Mutations in a minibinder against SaV-like

The target is the SaV-like protein from Caudoviricetes.

Target sequence: MSDTKPRPLSQIARDIGNDWGAKMSPYARPYWLAMLELQTINDKYHWDNAHDVVLRFLCNANAWRGPIARAVKLELKQIANIK

Starting binder sequence: SAKEVKKELREAKGSEEFIKILPKYIGENAKDKKLLKQVKKLRKIAKKKNDPELERAMEIIEGFLKGKGKGPAAQLLIIAYHPERDKILEILFN

The two are predicted to dock like this:
């Protein structure tokens, strides 16, 4: 926290797309697309706040596995303050 | 107006511009019974084509138009990135 800024959500979403790729669950995909348009956890996509977008993505990302998935999920949980 | 938003959607320079306009159009036409009819038509088409992403997006718009509250706006992004986006928009706006 003190020595690193959170990455923009759009940058994290690019990594998600590169790793999960074509196998991305259709139930996670809308929230991934929304993250591509968001920068900080305080942003909104119309009436969706970024916290809810991240939470809904994570709730639908159980099938996304591997070392990149684990690292990105932890990063998103830290940014959104999700346990 | 619906006519002005429809023109903006046709002139959008790709998905980035489009995703800003579509939710605006839906919100401005929330009481439009013709839009509701076309949304129901698209929901049936999505179900028949086994297109669960589009089916879910149409369910959210239908609920909004019926006054049942707003589902996540992010679901509307499925339309913006849909391979048949232009065909979907023609149905919605006709």
């Amino acid at each position: 926290m003190s020595d690193t800024k959170p990455r923009p959500l759009s940058q994290i979403a690019r990594d998600i797309g590169n790793d999960w790729g074509a196998k991305m669950s259709p139930y996670a995909r809308p929230y991934w697309l929304a993250m591509l348009e968001l920068q900080t956890i305080n942003d909104k996509y119309h009436w969706d706040n970024a916290h809810d977008v991240v939470l809904r993505f994570l709730c639908n990302a159980n099938a996304w596995r591997g070392p990149i998935a684990r690292a990105v999920k932890l990063e998103l949980k830290q940014i959104a303050n999700i346990k | 107006s619906a006519k002005e938003v429809k023109k903006e959607l046709r002139e959008a320079k790709g998905s980035e511009e489009f995703i800003k306009i579509l939710p605006k159009y839906i919100g401005e036409n929330a009481k439009d019974k013709k839009l509701l009819k076309q949304v129901k038509k698209l929901r049936k088409i999505a179900k028949k084509k086994n297109d669960p992403e589009l089916e879910r997006a149409m369910e959210i718009i239908e609920g909004f138009l019926k006054g049942k509250g707003k589902g996540p706006a992010a679901q509307l992004l499925i339309i913006a990135y849909h391979p048949e986006r232009d065909k979907i928009l023609e149905i919605l706006f006709n």

All structures and binding outcomes here are computed, and none has been tested by experiment.

1. Does A74L with Q75V weaken the interaction between binder and target? Prediction: yes, it weakens it relative to the template, meaning the best design so far. In the binder's fifth helix, Ala74 rests against target Tyr31 and hydrogen-bonds through its backbone to target Asp48, while Gln75 touches target Pro30 and hydrogen-bonds to Tyr31. The mutant cannot be placed reliably on the target. Leucine may be too bulky, but the two mutations cannot be judged separately.

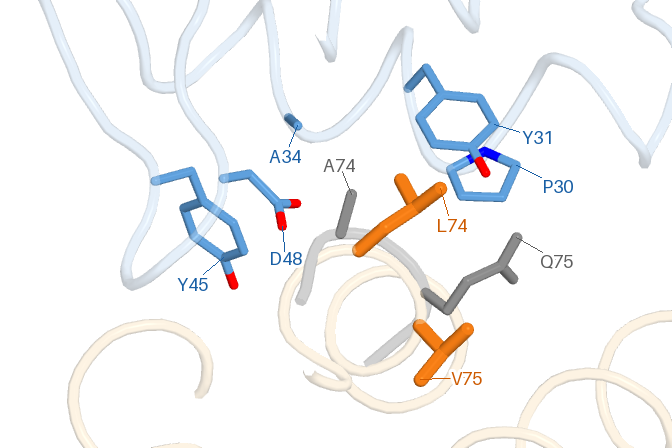
A74L and Q75V laid onto the template's pose, with old side chains gray, new ones orange, and target residues, including Pro30, Tyr31 and Asp48, blue. These views use one predicted model apiece and draw its polar contacts as dashes; only those that persist from model to model count as bonds in the text.

2. Up, down or flat: where does binding go after E53Y? Prediction: flat, so the template stays. Glu53, in the binder's fourth helix, lies against target Pro26 and forms a salt bridge with target Arg29. Tyrosine trades these for contact with target Tyr27, and binder Gln75 leaves target Pro30. The new aromatic contact may offset the losses.

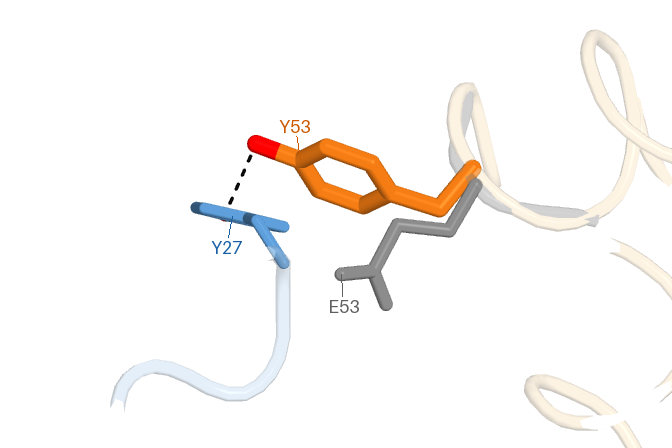
E53Y beside target Tyr27, with the old binder laid onto the new pose.

3. Is the mutant with I19V and A74K worse at binding than the template? Prediction: yes, worse. Ile19, in the binder's second helix, makes backbone hydrogen bonds to target Tyr45 and His46, which valine could in principle keep. The long, charged lysine beside target Tyr31 seems the likelier problem, though no dependable model of the complex emerges.

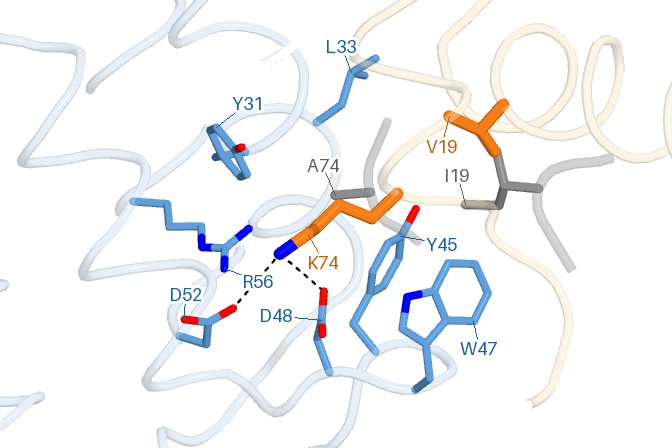
A74K and I19V, with target residues including Tyr31, Tyr45, Trp47 and Asp48.

4. Would A74P hurt the binder's grip on the target? Prediction: yes, it would weaken binding. Proline has no backbone amide hydrogen and restricts the chain's geometry, so it may disrupt the hydrogen bond from binder Ala74 to target Asp48. This is an inference, since the mutant's placement is uncertain.

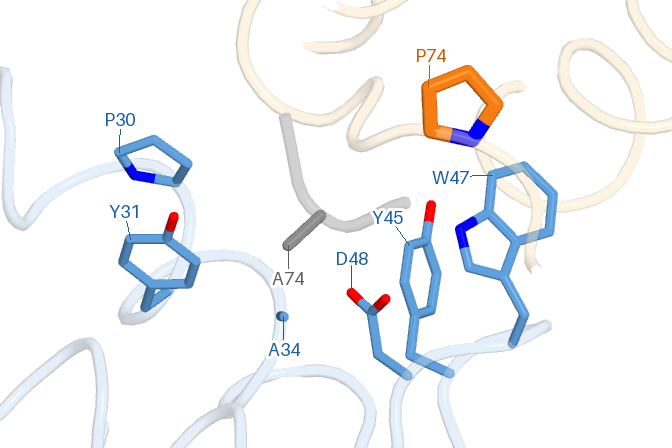
A74P laid onto the template's pose, near target Pro30, Tyr31 and Asp48.

5. Weaker or stronger: the binder with I19F and A73M? Prediction: weaker. Binder Ala73 nestles against target Tyr45 and Trp47, with its backbone bonded to Asp48, and binder Ile19 holds the same target loop. Both replacements are larger and could crowd that loop, but the modelling settles on no clear arrangement.

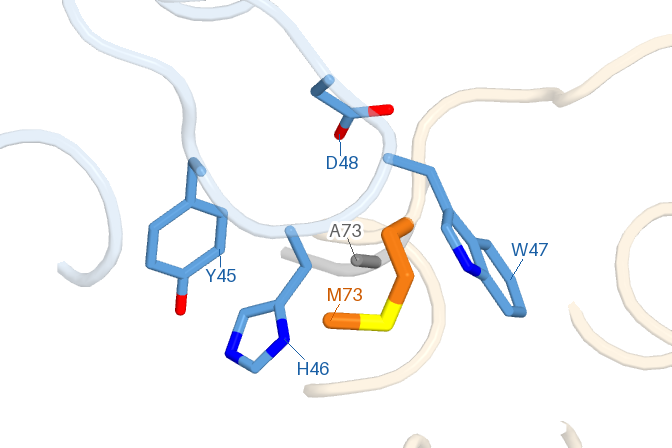
A73M with target Tyr45, His46, Trp47 and Asp48.

6. Does E53K with A73W weaken the interaction? Prediction: yes, it does. Lysine puts a positive charge where glutamate pairs with target Arg29, and tryptophan needs far more room than alanine beside target Tyr45 and Trp47. Repulsion and crowding are both plausible, and there is no trustworthy structure to help decide between them.

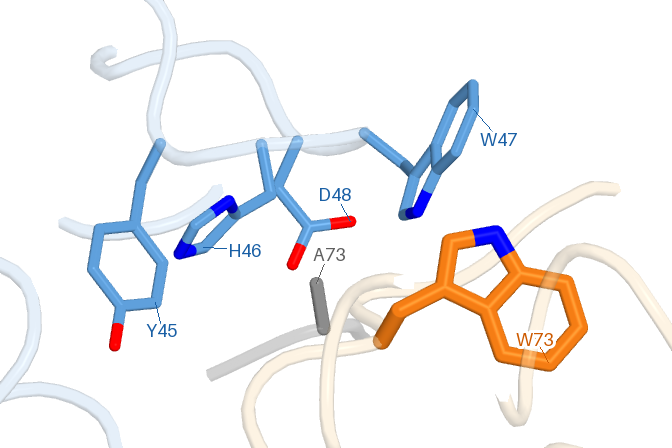
A73W with the target residues from Tyr45 to Asp48.

7. Is binding up, down or flat after A74K alone? Prediction: down. The mutant has no convincing fit on the target, and this time the lysine alone accounts for the loss. Together with the leucine mutant, it suggests that the space by target Tyr31 and Asp48 suits a small side chain.

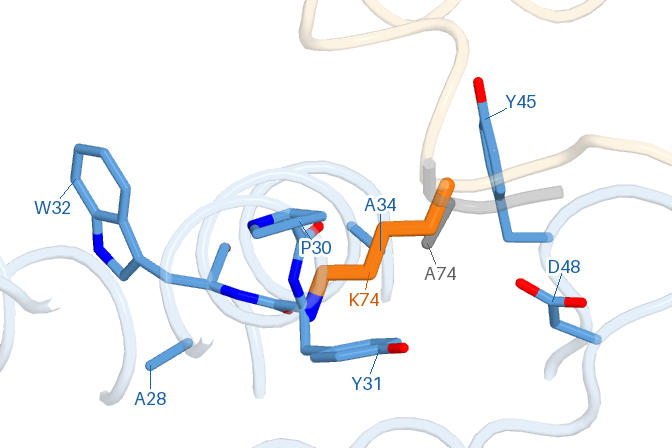
A74K laid onto the template's pose, among target residues including Tyr31, Ala34 and Asp48.

8. Is the mutant with G27M and Q75I worse at binding than the template? Prediction: no, it is better, and it becomes the template. In the binder's second helix, Gly27 has no lasting target contact, whereas Met27 reaches target Trp47. Binder Ile75 stays against target Pro30 but gives up glutamine's hydrogen bond to Tyr31, and binder Ala73 shifts from target Tyr45 to His46. Both mutations bring nonpolar surface to target rings, so either or both may help.

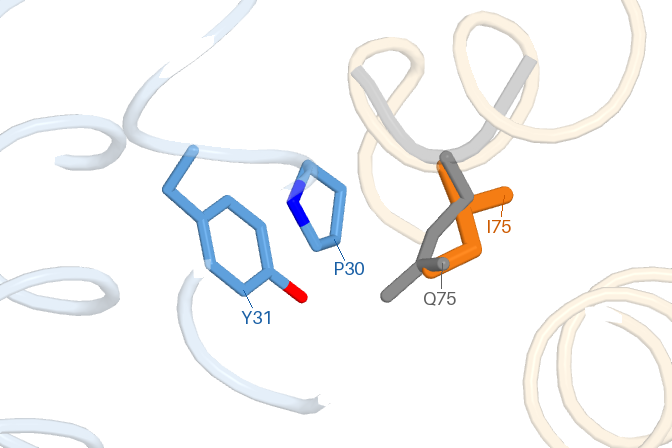
Q75I with target Pro30 and Tyr31.

9. Would P23G hurt the binder's grip? Prediction: no, binding should hold steady, and the template is unchanged. Pro23, in the binder's second helix, leans on target His46 and Trp47, while glycine only grazes Trp47. Binder Lys70 and Gly71 also let go of Trp47, and binder Pro72 leaves target Tyr31. New hydrogen bonds from binder Glu16 to target Tyr45 and His46 may compensate.

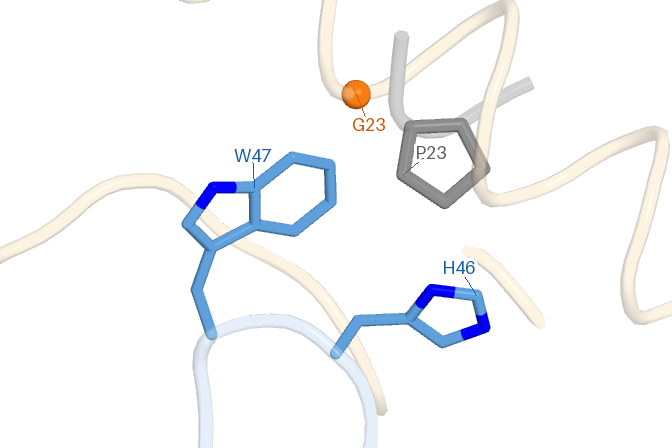
P23G with target His46 and Trp47.

10. Is binding weaker or stronger with K20Q and Y81P? Prediction: much weaker. In the template, binder Lys20 only brushes target His46, and binder Tyr81 is just as lightly engaged with target Leu33. Such faint contacts hardly explain the loss, and the mutant's position is unresolved. Proline may distort the fifth helix, which carries much of the interface.

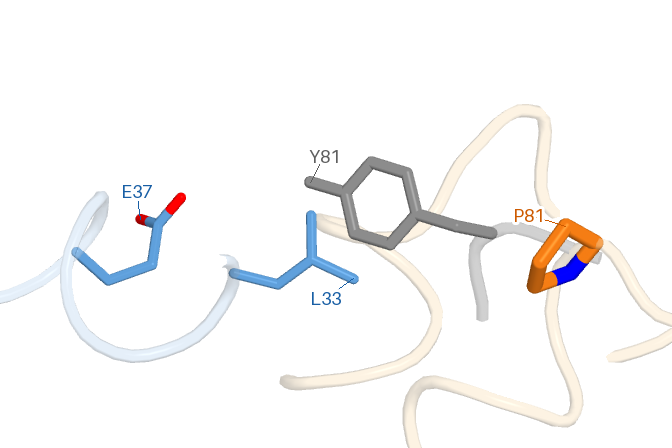
Y81P with target Leu33 and Glu37.

11. Does M27L with A74R weaken the interaction? Prediction: yes, greatly. Leucine may not reach target Trp47 as methionine does, and arginine brings bulk and charge to alanine's place beside target Tyr31. The complex cannot be modelled with confidence, but the earlier mutants at binder position 74 make arginine the stronger suspect.

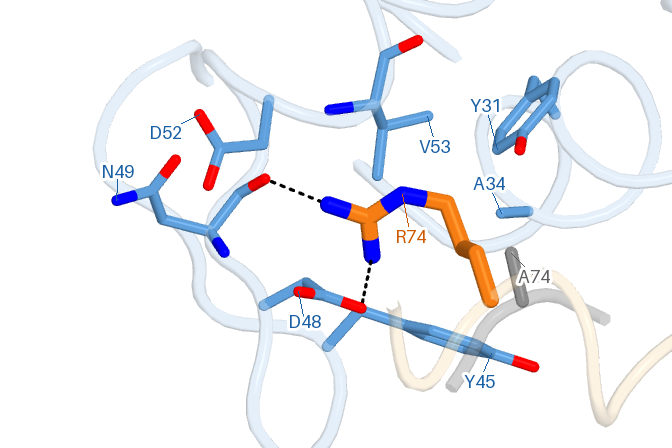
A74R with target residues including Tyr31, Asp48 and Asp52.

12. Up, down or flat: what follows G71L? Prediction: binding goes sharply up, and this mutant becomes the template. This binder loop residue keeps its backbone hydrogen bond to target Trp47. Elsewhere, binder Ile19, Pro52 and Ala73 gain contact with target His46, Pro26 and Tyr45, respectively, while binder Pro23 leaves His46 and binder Lys70 leaves Trp47. The unchanged local bond does not explain the gain. Leucine, being less flexible than glycine, may steady the loop and reseat the binder.

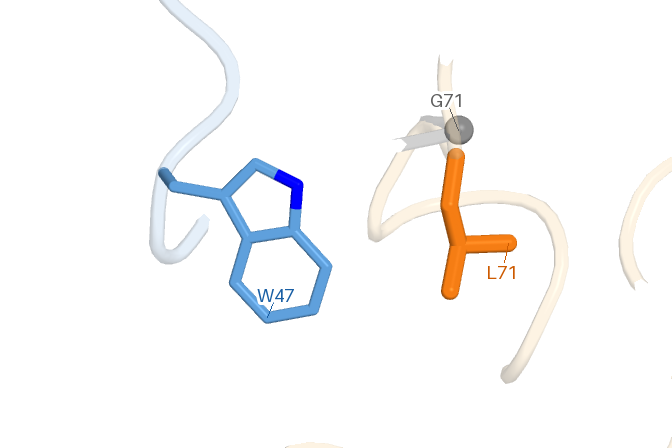
G71L with target Trp47.

13. Is the R56I mutant worse at binding than the template? Prediction: yes, far worse. Arg56, in the binder's fourth helix, lies against target Tyr27, and so does isoleucine, so the contacts leave the loss unexplained. Arginine's flat, positive end may interact with the aromatic ring in a way a short, branched hydrocarbon cannot.

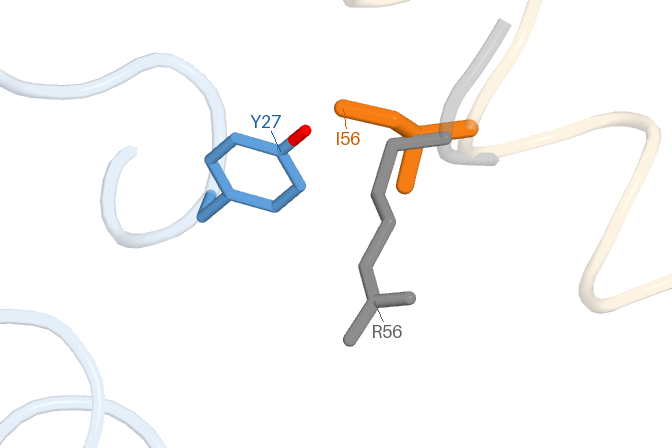
Binder mutation R56I with target Tyr27.

14. Would E53Q with I75V hurt the binder's grip? Prediction: yes, it would weaken binding severely. Binder Gln53 keeps target Pro26 but loses Arg29, salt bridge included. Binder Ile75 touches target Pro30 and Tyr31 in this template, whereas the shorter valine reaches only Tyr31. Either loss could matter, although E53Y shows that the salt bridge is not always needed.

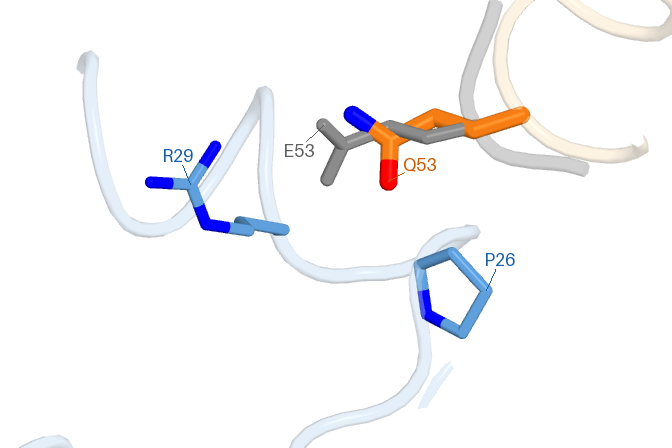
E53Q with target Pro26 and Arg29.

15. Weaker or stronger: the binder with E16S and P23G? Prediction: stronger, and both mutations enter the template. In the binder's second helix, Glu16 has no stable contact, while Ser16 lightly touches target His46, and Gly23 retains little of proline's contact with target Trp47. Binder Ile19 now settles against target Tyr45 and Trp47, and binder Lys20 against His46, though binder Pro72 leaves target Tyr31. Smaller side chains may let the helix sit closer. P23G alone is neutral on an earlier template, so the gain cannot be assigned to serine alone.

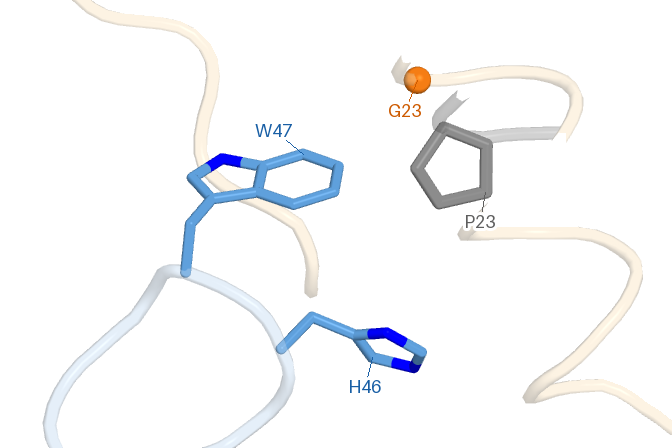
P23G beside target His46 and Trp47.

16. Does I19N with E53Q weaken the interaction? Prediction: yes, it weakens it. Binder Ile19 spans target Tyr45, His46 and Trp47, whereas asparagine hydrogen-bonds to Tyr45 and rests only on His46, which binder Lys20 no longer meets. Binder Gln53 still touches target Pro26 and Arg29, but a hydrogen bond replaces the salt bridge. The new polar bonds apparently do not repay the lost nonpolar contact and charge pairing.

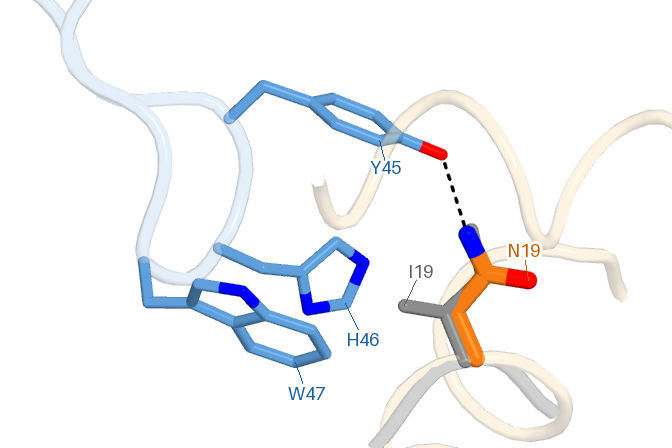
I19N with target Tyr45, His46 and Trp47.

17. Does binding go up, go down or stay flat after P52V and A74H? Prediction: far down. In the binder's fourth helix, valine loses proline's contact with target Pro26. Binder His74 keeps alanine's contacts and also reaches target Asp52 and Arg56, yet binder Leu71, Pro72 and Leu77 lose their packing against target Trp47, Arg56 and Ala34, respectively. Histidine may wedge the surfaces apart, though valine could share the blame.

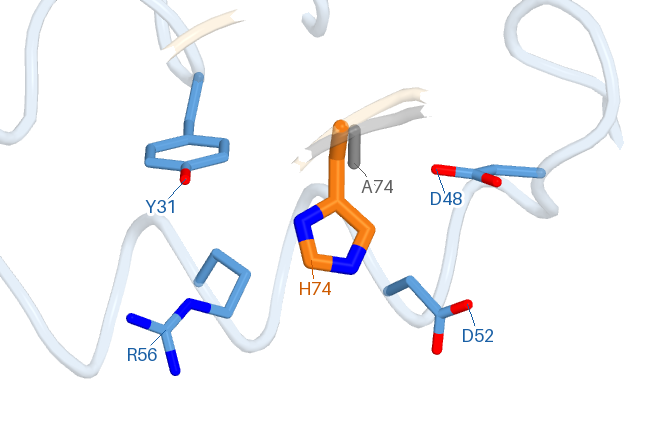
A74H with target Tyr31, Asp48, Asp52 and Arg56, the old binder laid onto the new pose.

The best design is mutant 15, which carries E16S, P23G, G27M, G71L and Q75I. It is predicted to bind far better than the starting binder, and its interface is modelled with confidence.

Final sequence: SAKEVKKELREAKGSSEFIKILGKYIMENAKDKKLLKQVKKLRKIAKKKNDPELERAMEIIEGFLKGKGKLPAAILLIIAYHPERDKILEILFN

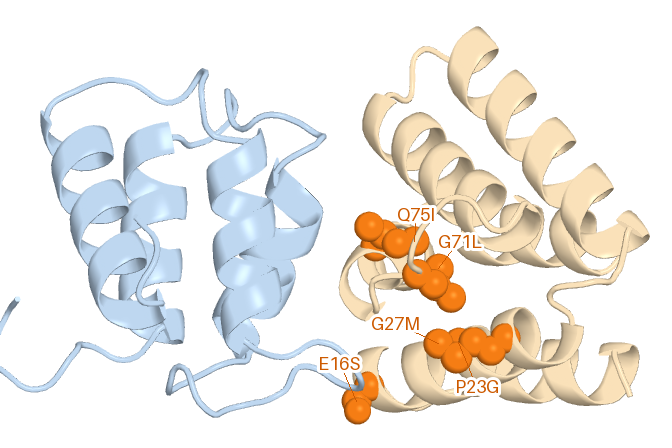
The whole final complex, with the target pale blue, the binder pale orange and side chains that differ from the start as orange spheres.

The predictions favor a binder that surrounds the target loop from Tyr45 to Asp48 with nonpolar side chains. Binder Ile19, Met27, Leu71 and Leu76 all meet target Trp47, and leucine at 71 has the clearest individual support. At the center, they favor alanine at binder positions 73 and 74, with both backbones bonded to target Asp48. Further along that helix, hydrophobic Ile75 and Ile78 cover target Pro30, while binder Leu77 and Tyr81 cover target Leu33.

In the binder's fourth helix, the predictions favor arginine over isoleucine at 56, facing target Tyr27. Binder Pro52 meets target Pro26, and binder Glu53 pairs with target Arg29, although tyrosine at 53 does about as well in the starting design. The clearest things to avoid are a large side chain or proline at 74. Bulk at 73, a polar residue at 19, a shorter side chain than isoleucine at 75 and proline at 81 also look unfavorable, though each appears only alongside another mutation.